# Reading a nanobody interface on a DUF3846 domain

Target, a DUF3846 domain-containing protein from Faecalibacterium: MERYVIVIPADEEQKARLVRCDDGDTCKLETLQELVGGCIETAESCLAANWAREDVDSIQLIVNEEGLLQELPFNERATDLYQYRYMSGIVGTAVLMAAREDELIGFAKPVCETICGEWDLALEEAGEECRCQTFSPD

Starting binder, a nanobody numbered sequentially along the chain shown: QVQLQESGGGLVQAGGSLRLSCAVSGITVSLYNMYWYRQAPGKQRELVAIIMSPGIKVYADSAKGRFTISRDNTKNTVYLQMDNLKPEDTAVYYCNAGPGLEKYWGQGTQVTVSS

Co-folded model of the target and the binder:
């Protein structure tokens, strides 16, 4: 079964997107670093572990470790998912993943869709905005 | 002042194992992300493994399945267990901490893997 991570850009004009895990059940370190734009850090989400629909320990937000130092923009959508959102916020792109034991893992695609639907994260659809579409005028 | 001291390197045959240690003073390792980097001659320093504050571990592709990062909070020490070593693992290995502490480096420990 393919697994996905939910990428939440700080720019609210950009939709959230699903990125397929590229290392079995998880993403390569290099992929996570590219997604957040730097070294990674975890922040605990407010989602209870059962949102993953499997036996996991927690749901985590993966963020840029130096986001405040780099003055990355405030991420309202990711902050809404953050356990301690009333004390501080999330900046920059955030990636939602599960933690199982000492490993980060992605979600099954239907789980991603359920989380995004329940938390008002509009998802980018595959093949959208293609210039090669035969049924749409330019 | 933060100090990091790496040890445990040496010469080992391919397929062998080494355990690196990073003794840390000036901070509590369990409150920070701790990193292992390595640098081979003529190459850029590359990240090998992370152990994050809650204990979550992430590995570079070159290390996954062979290396294990860990820490002992009572000794304030971070470890890198390296198994099934290959000649391409030959490098100076460094530990590091962040965020906010990235400028502090030790002397590193040399790992040399012979074929």
């Amino acid at each position: 079964m393919e697994r996905y991570v939910i990428v939440i850009p700080a720019d609210e004009e950009q939709k959230a997107r699903l990125v397929r895990c590229d290392d079995g059940d998880t993403c390569k370190l290099e992929t996570l670093q590219e997604l957040v734009g730097g070294c990674i850090e975890t922040a605990e989400s407010c989602l209870a572990a059962n949102w993953a629909r499997e036996d996991v320990d927690s749901i985590q937000l993966i963020v840029n470790e130096e986001g405040l130092l780099q003055e990355l923009p405030f991420n309202e959508r990711a902050t809404d998912l953050y356990q301690y959102r009333y004390m501080s916020g999330i900046v920059g792109t955030a990636v939602l993943m599960a933690a199982r034991e000492d490993e980060l893992i992605g979600f099954a695609k239907p789980v991603c869709e359920t989380i995004c639907g329940e938390w008002d994260l509009a998802l980018e659809e595959a093949g959208e905005e293609c210039r090669c579409q035969t049924f749409s005028p330019d | 002042q933060v100090q990091l001291q790496e040890s445990g390197g040496g010469l080992v045959q391919a397929g062998g194992s080494l355990r690196l240690s990073c003794a840390v003073s000036g901070i509590t390792v369990s409150l920070y992300n701790m990193y292992w980097y390595r640098q081979a001659p003529g190459k850029q320093r590359e990240l090998v493994a992370i152990i994050m504050s809650p204990g979550i571990k992430v590995y570079a592709d070159s290390a996954k399945g062979r290396f294990t990062i860990s820490r002992d909070n009572t000794k304030n020490t971070v470890y890198l267990q390296m198994d099934n070593l290959k000649p391409e693992d030959t490098a100076v290995y460094y530990c590091n901490a962040g965020p906010g502490l990235e400028k502090y480096w030790g002397q590193g420990t040399q790992v040399t893997v012979s074929s």

Every structure and every binding outcome here is computed from predicted models, not measured at the bench.

## The CDR2 loop

Does K to M at position 57, in the binder's CDR2, raise predicted binding? It doesn't; the model lowers it by a large margin. In the starting design, K57 sits against the target's D102, pairing with it through a salt bridge and a backbone-to-backbone hydrogen bond. M57 is not placed with any confidence, so its own contacts can't be read. The likely reason is charge: methionine is about as long as lysine but carries no positive charge to offer an aspartate. The starting design stays the current lead.

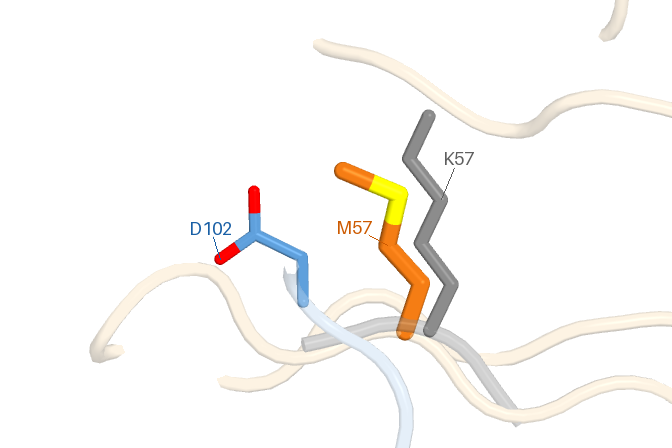
Close-up of K to M at position 57 beside the target's D102, with the old side chain gray, the new one orange and the target blue. In every panel, a dashed line is a polar contact in that particular model; the text counts only contacts that most of the models share.

Is M to F at position 52, also in CDR2, expected to be affinity-enhancing or affinity-reducing? Expected to be enhancing, and strongly so. M52 lies against the target's I40, E41 and T42, and F52 lies against the same three. The gain therefore doesn't come from reaching new residues. Perhaps the flat, aromatic ring simply fills this patch better than methionine's flexible chain. The design with F52 becomes the current lead.

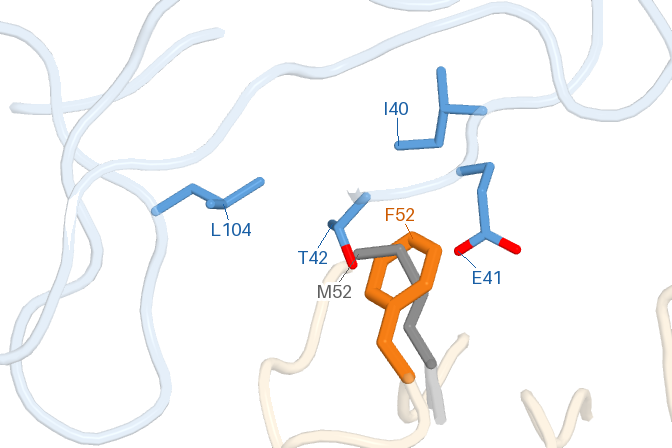
Close-up of M to F at position 52, with the target's I40, E41, T42 and L104.

True or false: with I to P at position 56, the binder is predicted to bind the target as well as the current lead does. False; it is predicted to bind far less well. I56, further along CDR2, nestles against the target's Q60, A99 and L104. The model gives no trustworthy placement for P56. Proline is rigid and has no backbone N–H to share, so it may disturb the loop as well as shrink the greasy surface. The lead keeps I56.

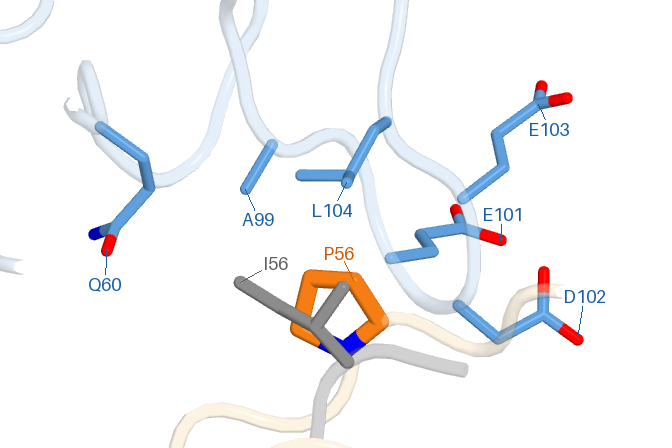
Close-up of I to P at position 56, with the target's Q60, A99, E101, D102, E103 and L104.

Does I to F at position 56 raise predicted binding? It doesn't; it lowers it, though less drastically than proline does. F56 touches everything I56 touched (Q60, A99 and L104) and adds T42 and D102. The binder's Y59 even gains a backbone-to-backbone hydrogen bond with the target's L29. On contacts alone this design should look better, so they don't explain the drop. One possibility is that the larger ring is a poor fit here. I56 stays in the lead.

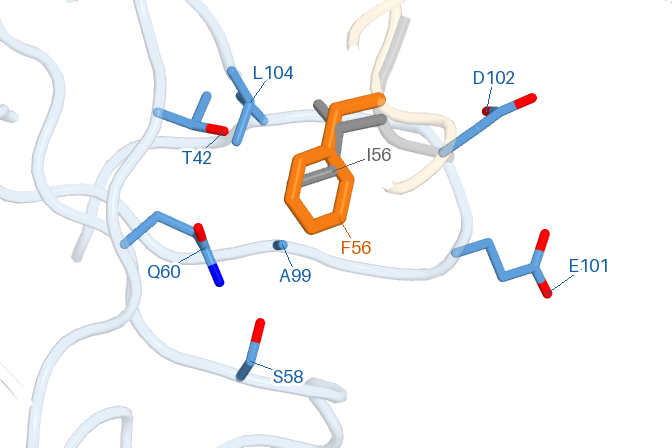
Close-up of I to F at position 56, with the target's T42, S58, Q60, A99, E101, D102 and L104.

## CDR1 beside CDR2

Is Y to I at position 35, in CDR1, expected to be affinity-enhancing or affinity-reducing? Expected to be reducing. Y35 hydrogen-bonds to the target's E65, while I35 makes no lasting contact with the target. Isoleucine has no polar group in its side chain to offer a glutamate, which probably accounts for some of the loss. The binder's I50 also loses its contact with the target's I40, and the binder's E102 is no longer held close to E65, a neighbor of the same charge. The lead is unchanged.

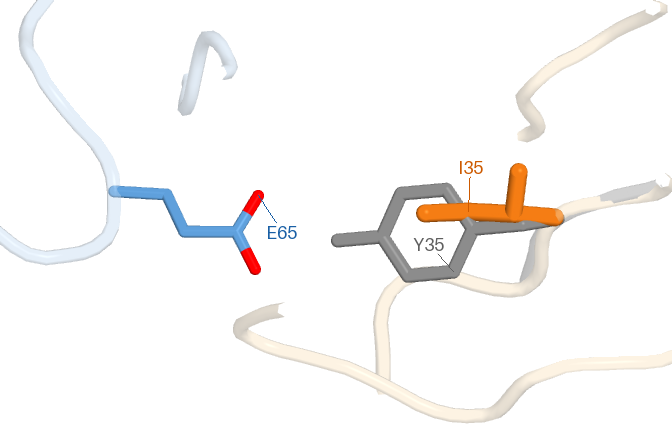
Close-up of Y to I at position 35, with the target's E65.

True or false: with I to L at position 50, the binder is predicted to bind as well as the current lead. False; it is predicted to bind less well. I50, in CDR2, rests on the target's I40, and L50 rests there too. The two side chains have the same atoms in a different arrangement, and the contacts listed don't show why one should be preferred. Shape is the only obvious difference. I50 remains.

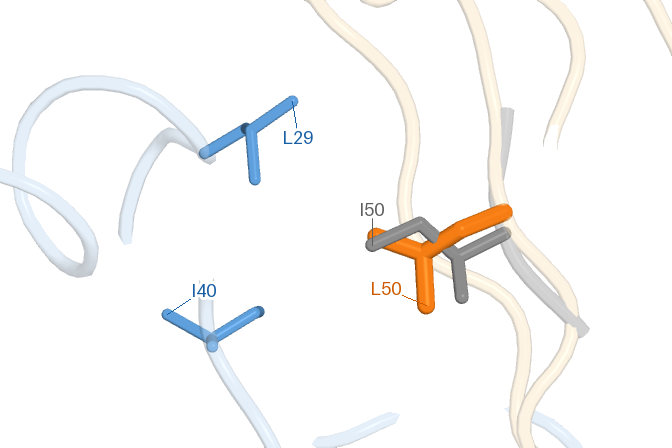
Close-up of I to L at position 50, with the target's L29 and I40.

Does K to Y at position 57 raise predicted binding? It doesn't; it lowers it severely, as methionine did at this position. The lead's K57 still has its salt bridge and backbone hydrogen bond with the target's D102, and Y57 has no reliable modelled position. Tyrosine is large and can hydrogen-bond, but it is not positively charged. That both replacements fail in the model suggests that the charge matters here. The lead keeps K57.

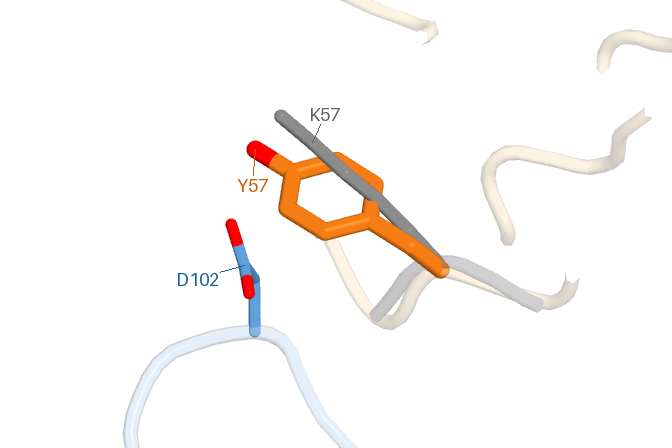
Close-up of K to Y at position 57, laid onto the earlier design's pose, with the target's D102.

Is F to N at position 52 expected to be affinity-enhancing or affinity-reducing? Expected to be strongly reducing. F52 covers the target's I40, E41 and T42; for N52 the model can't settle on a placement. Asparagine is small and polar, so it probably gives up the hydrophobic cover that both methionine and phenylalanine can provide. F52 stays.

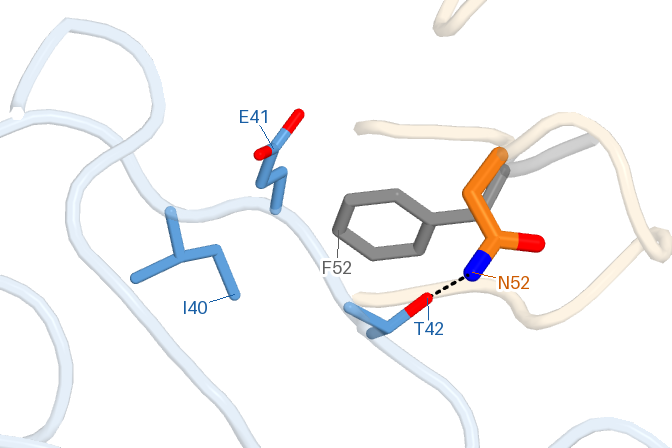
Close-up of F to N at position 52, with the target's I40, E41 and T42.

True or false: with Y to F at position 35, the binder is predicted to bind as well as the current lead. False; it is predicted to bind less well. This substitution is a neat test, because phenylalanine keeps the ring and drops only the hydroxyl. Y35's hydrogen bond to the target's E65 goes, and F35 is left with only a glancing touch on that residue. Together with the isoleucine result, this suggests that the hydroxyl is worth keeping. The lead still has Y35.

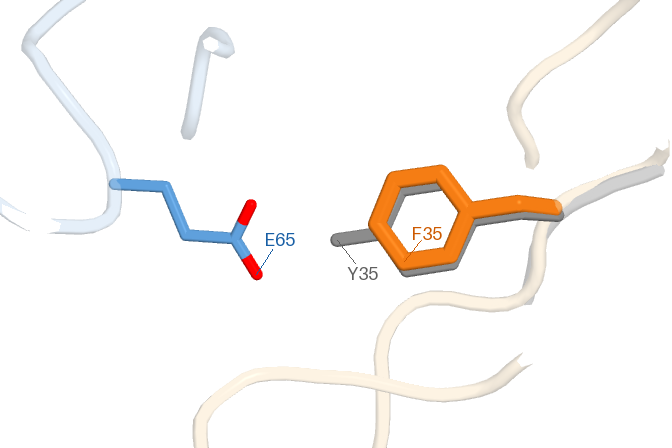
Close-up of Y to F at position 35, with the target's E65.

## CDR3 and the end of CDR2

Does G to K at position 98, in CDR3, raise predicted binding? It does. G98 has no side chain and scarcely meets the target's E65, whereas K98 forms a salt bridge with it. Opposite charges are the natural explanation, but other things shift as well. The binder's L101 now reaches the target's L69, the binder's E102 is no longer crowded against E65, and I50 loses its contact with I40. The design with both F52 and K98 becomes the current lead.

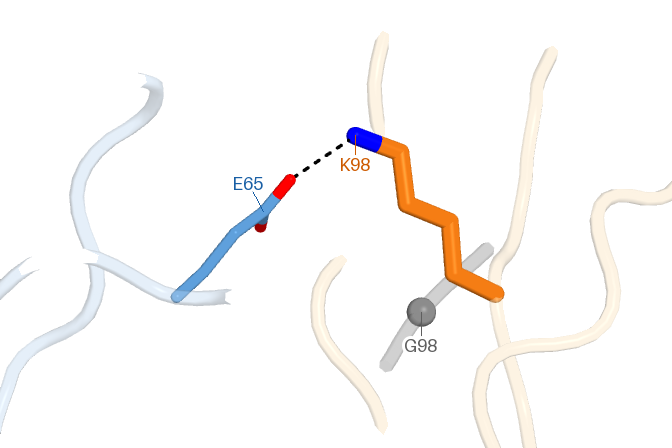
Close-up of G to K at position 98, with the target's E65.

Is V to L at position 58, in CDR2, expected to be affinity-enhancing or affinity-reducing? Expected to be strongly reducing. V58 sits on the target's L29 and I40. L58 keeps L29 but swaps I40 for L104. Both side chains are hydrophobic, so greasiness alone doesn't settle the matter; the lost contact with I40 may be part of the cost. V58 stays for now.

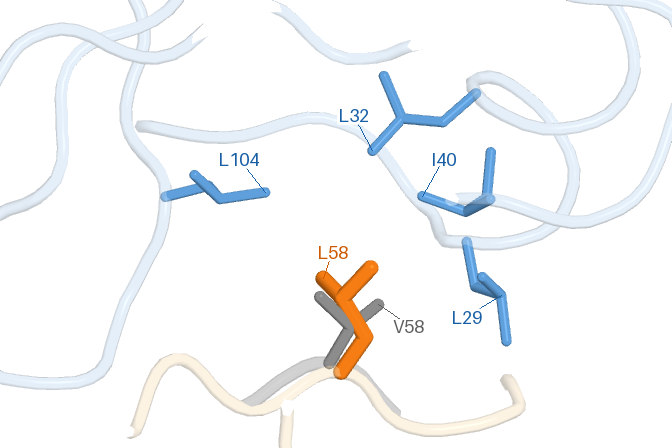
Close-up of V to L at position 58, with the target's L29, L32, I40 and L104.

True or false: with L to M at position 101, in CDR3, the binder is no longer predicted to bind as well as the current lead. False; it is predicted to bind about equally well. L101 touches the target's L69, and M101 does the same. One flexible hydrophobic side chain stands in for another, so the level result is unsurprising. With nothing gained, the lead keeps L101.

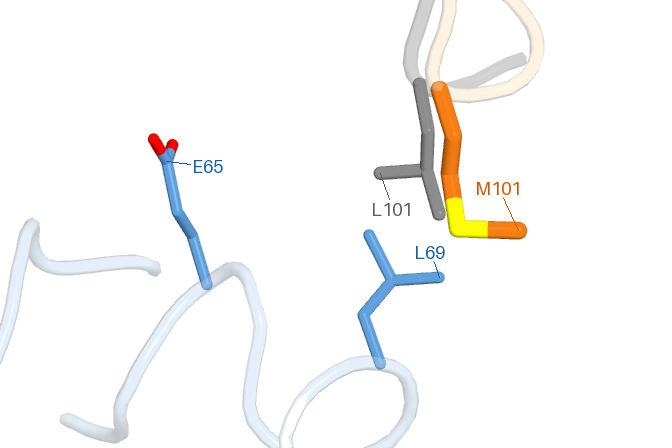
Close-up of L to M at position 101, with the target's E65 and L69.

Does V to I at position 58 raise predicted binding? It does. I58 holds on to both of V58's partners on the target, L29 and I40. Isoleucine is like valine with one extra carbon, and it branches at the same point, so the likely benefit is a little more hydrophobic surface without giving up I40, as leucine does. The current lead now carries F52, K98 and I58.

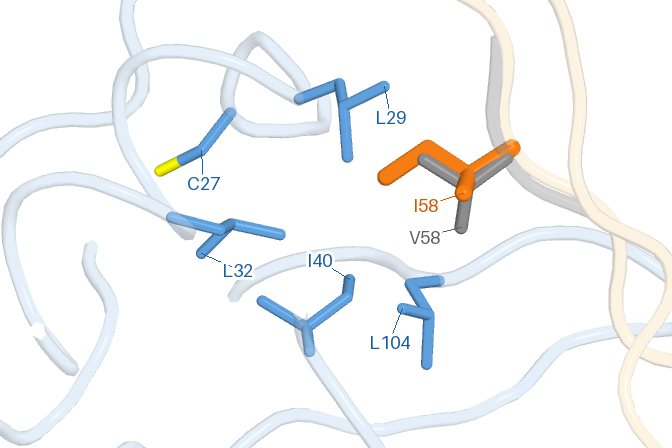
Close-up of V to I at position 58, with the target's C27, L29, L32, I40 and L104.

Is Y to D at position 59, at the end of CDR2, expected to be affinity-enhancing or affinity-reducing? Expected to be strongly reducing. Y59 only grazes the target's L29, so lost contact is a weak explanation, and D59 can't be placed with confidence. The substitution does replace a large aromatic side chain with a small, negatively charged one, an unpromising trade against a target surface rich in acidic residues. Y59 stays.

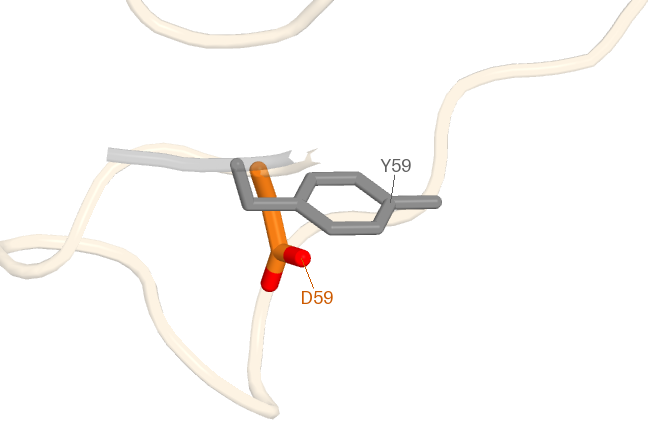
Close-up of Y to D at position 59, laid onto the earlier design's pose, with no target residue near enough to be drawn.

## CDR1 and CDR3 again

True or false: with N to Y at position 33, in CDR1, the binder is predicted to bind as well as the current lead. False; it is predicted to bind far less well. In the lead, N33 hydrogen-bonds to the target's E41, whereas Y33 gets no dependable position in the model. Tyrosine can also hydrogen-bond, so its much greater size is the likelier problem. N33 stays.

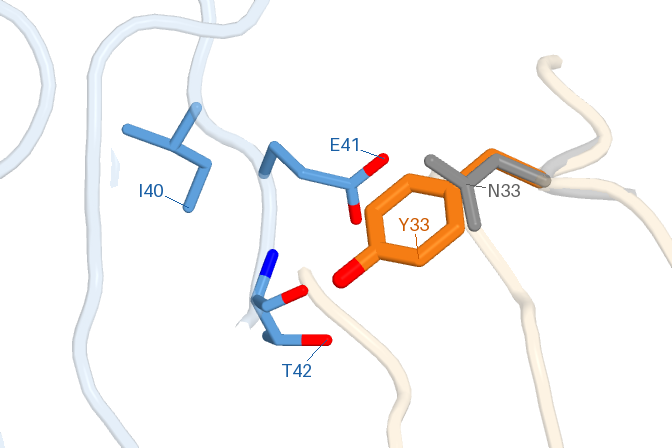
Close-up of N to Y at position 33, laid onto the earlier design's pose, with the target's I40, E41 and T42.

Does L to W at position 101 raise predicted binding? It doesn't; binding is about flat. W101 touches the target's L69, just as L101 does. Tryptophan is far larger, yet its extra surface brings no predicted benefit. The lead is unchanged.

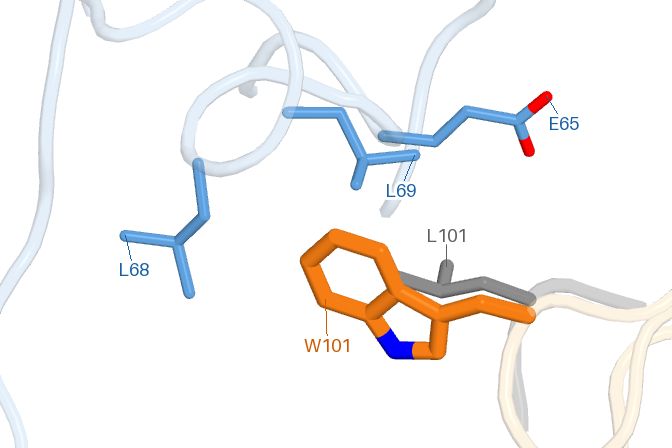
Close-up of L to W at position 101, with the target's E65, L68 and L69.

Is L to T at position 101 expected to be affinity-enhancing or affinity-reducing? Expected to be neither. T101 is smaller and more polar, and it loses the steady contact with the target's L69, yet predicted binding hardly moves. That contact therefore seems to contribute little. The lead keeps L101.

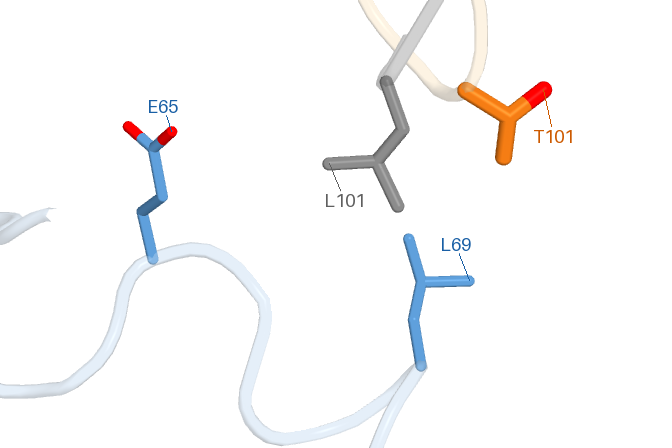
Close-up of L to T at position 101, with the target's E65 and L69.

The best design overall is thus the one with F52, K98 and I58, predicted to bind far better than the starting binder.

Final binder: QVQLQESGGGLVQAGGSLRLSCAVSGITVSLYNMYWYRQAPGKQRELVAIIFSPGIKIYADSAKGRFTISRDNTKNTVYLQMDNLKPEDTAVYYCNAKPGLEKYWGQGTQVTVSS

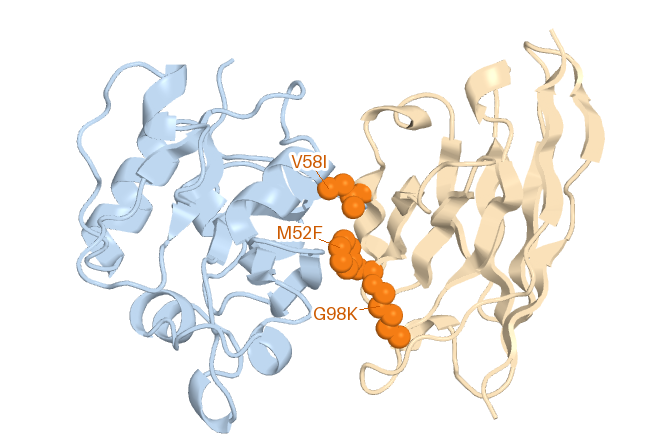
The whole final complex, target pale blue and binder pale orange, with the side chains that differ from the start as orange spheres.

## What this target wants from a binder

The predictions favor a hydrophobic CDR2 flanked by well-placed charges. At position 52, an aromatic side chain over I40, E41 and T42 does best, methionine is weaker and asparagine fails. Position 58 favors isoleucine, then valine, against L29 and I40; leucine is a poor choice. Isoleucine is also preferred at positions 50 and 56, where being hydrophobic is not enough: leucine at 50 and phenylalanine at 56 both cost predicted binding, for reasons the contacts leave open.

The target's acidic residues call for positive or hydrogen-bonding partners. Lysine at 57 faces D102, and neither uncharged replacement is tolerated. Lysine at 98 faces E65 and is favored over glycine, though neighboring contacts shift with it. Tyrosine at 35 appears to need its hydroxyl near E65. Asparagine at 33 is preferred to the bulkier tyrosine.

Avoid proline at 56 and a negative charge at 59. Position 101 is forgiving: leucine, methionine, tryptophan and threonine are all predicted to be about equal, which leaves it free for other needs.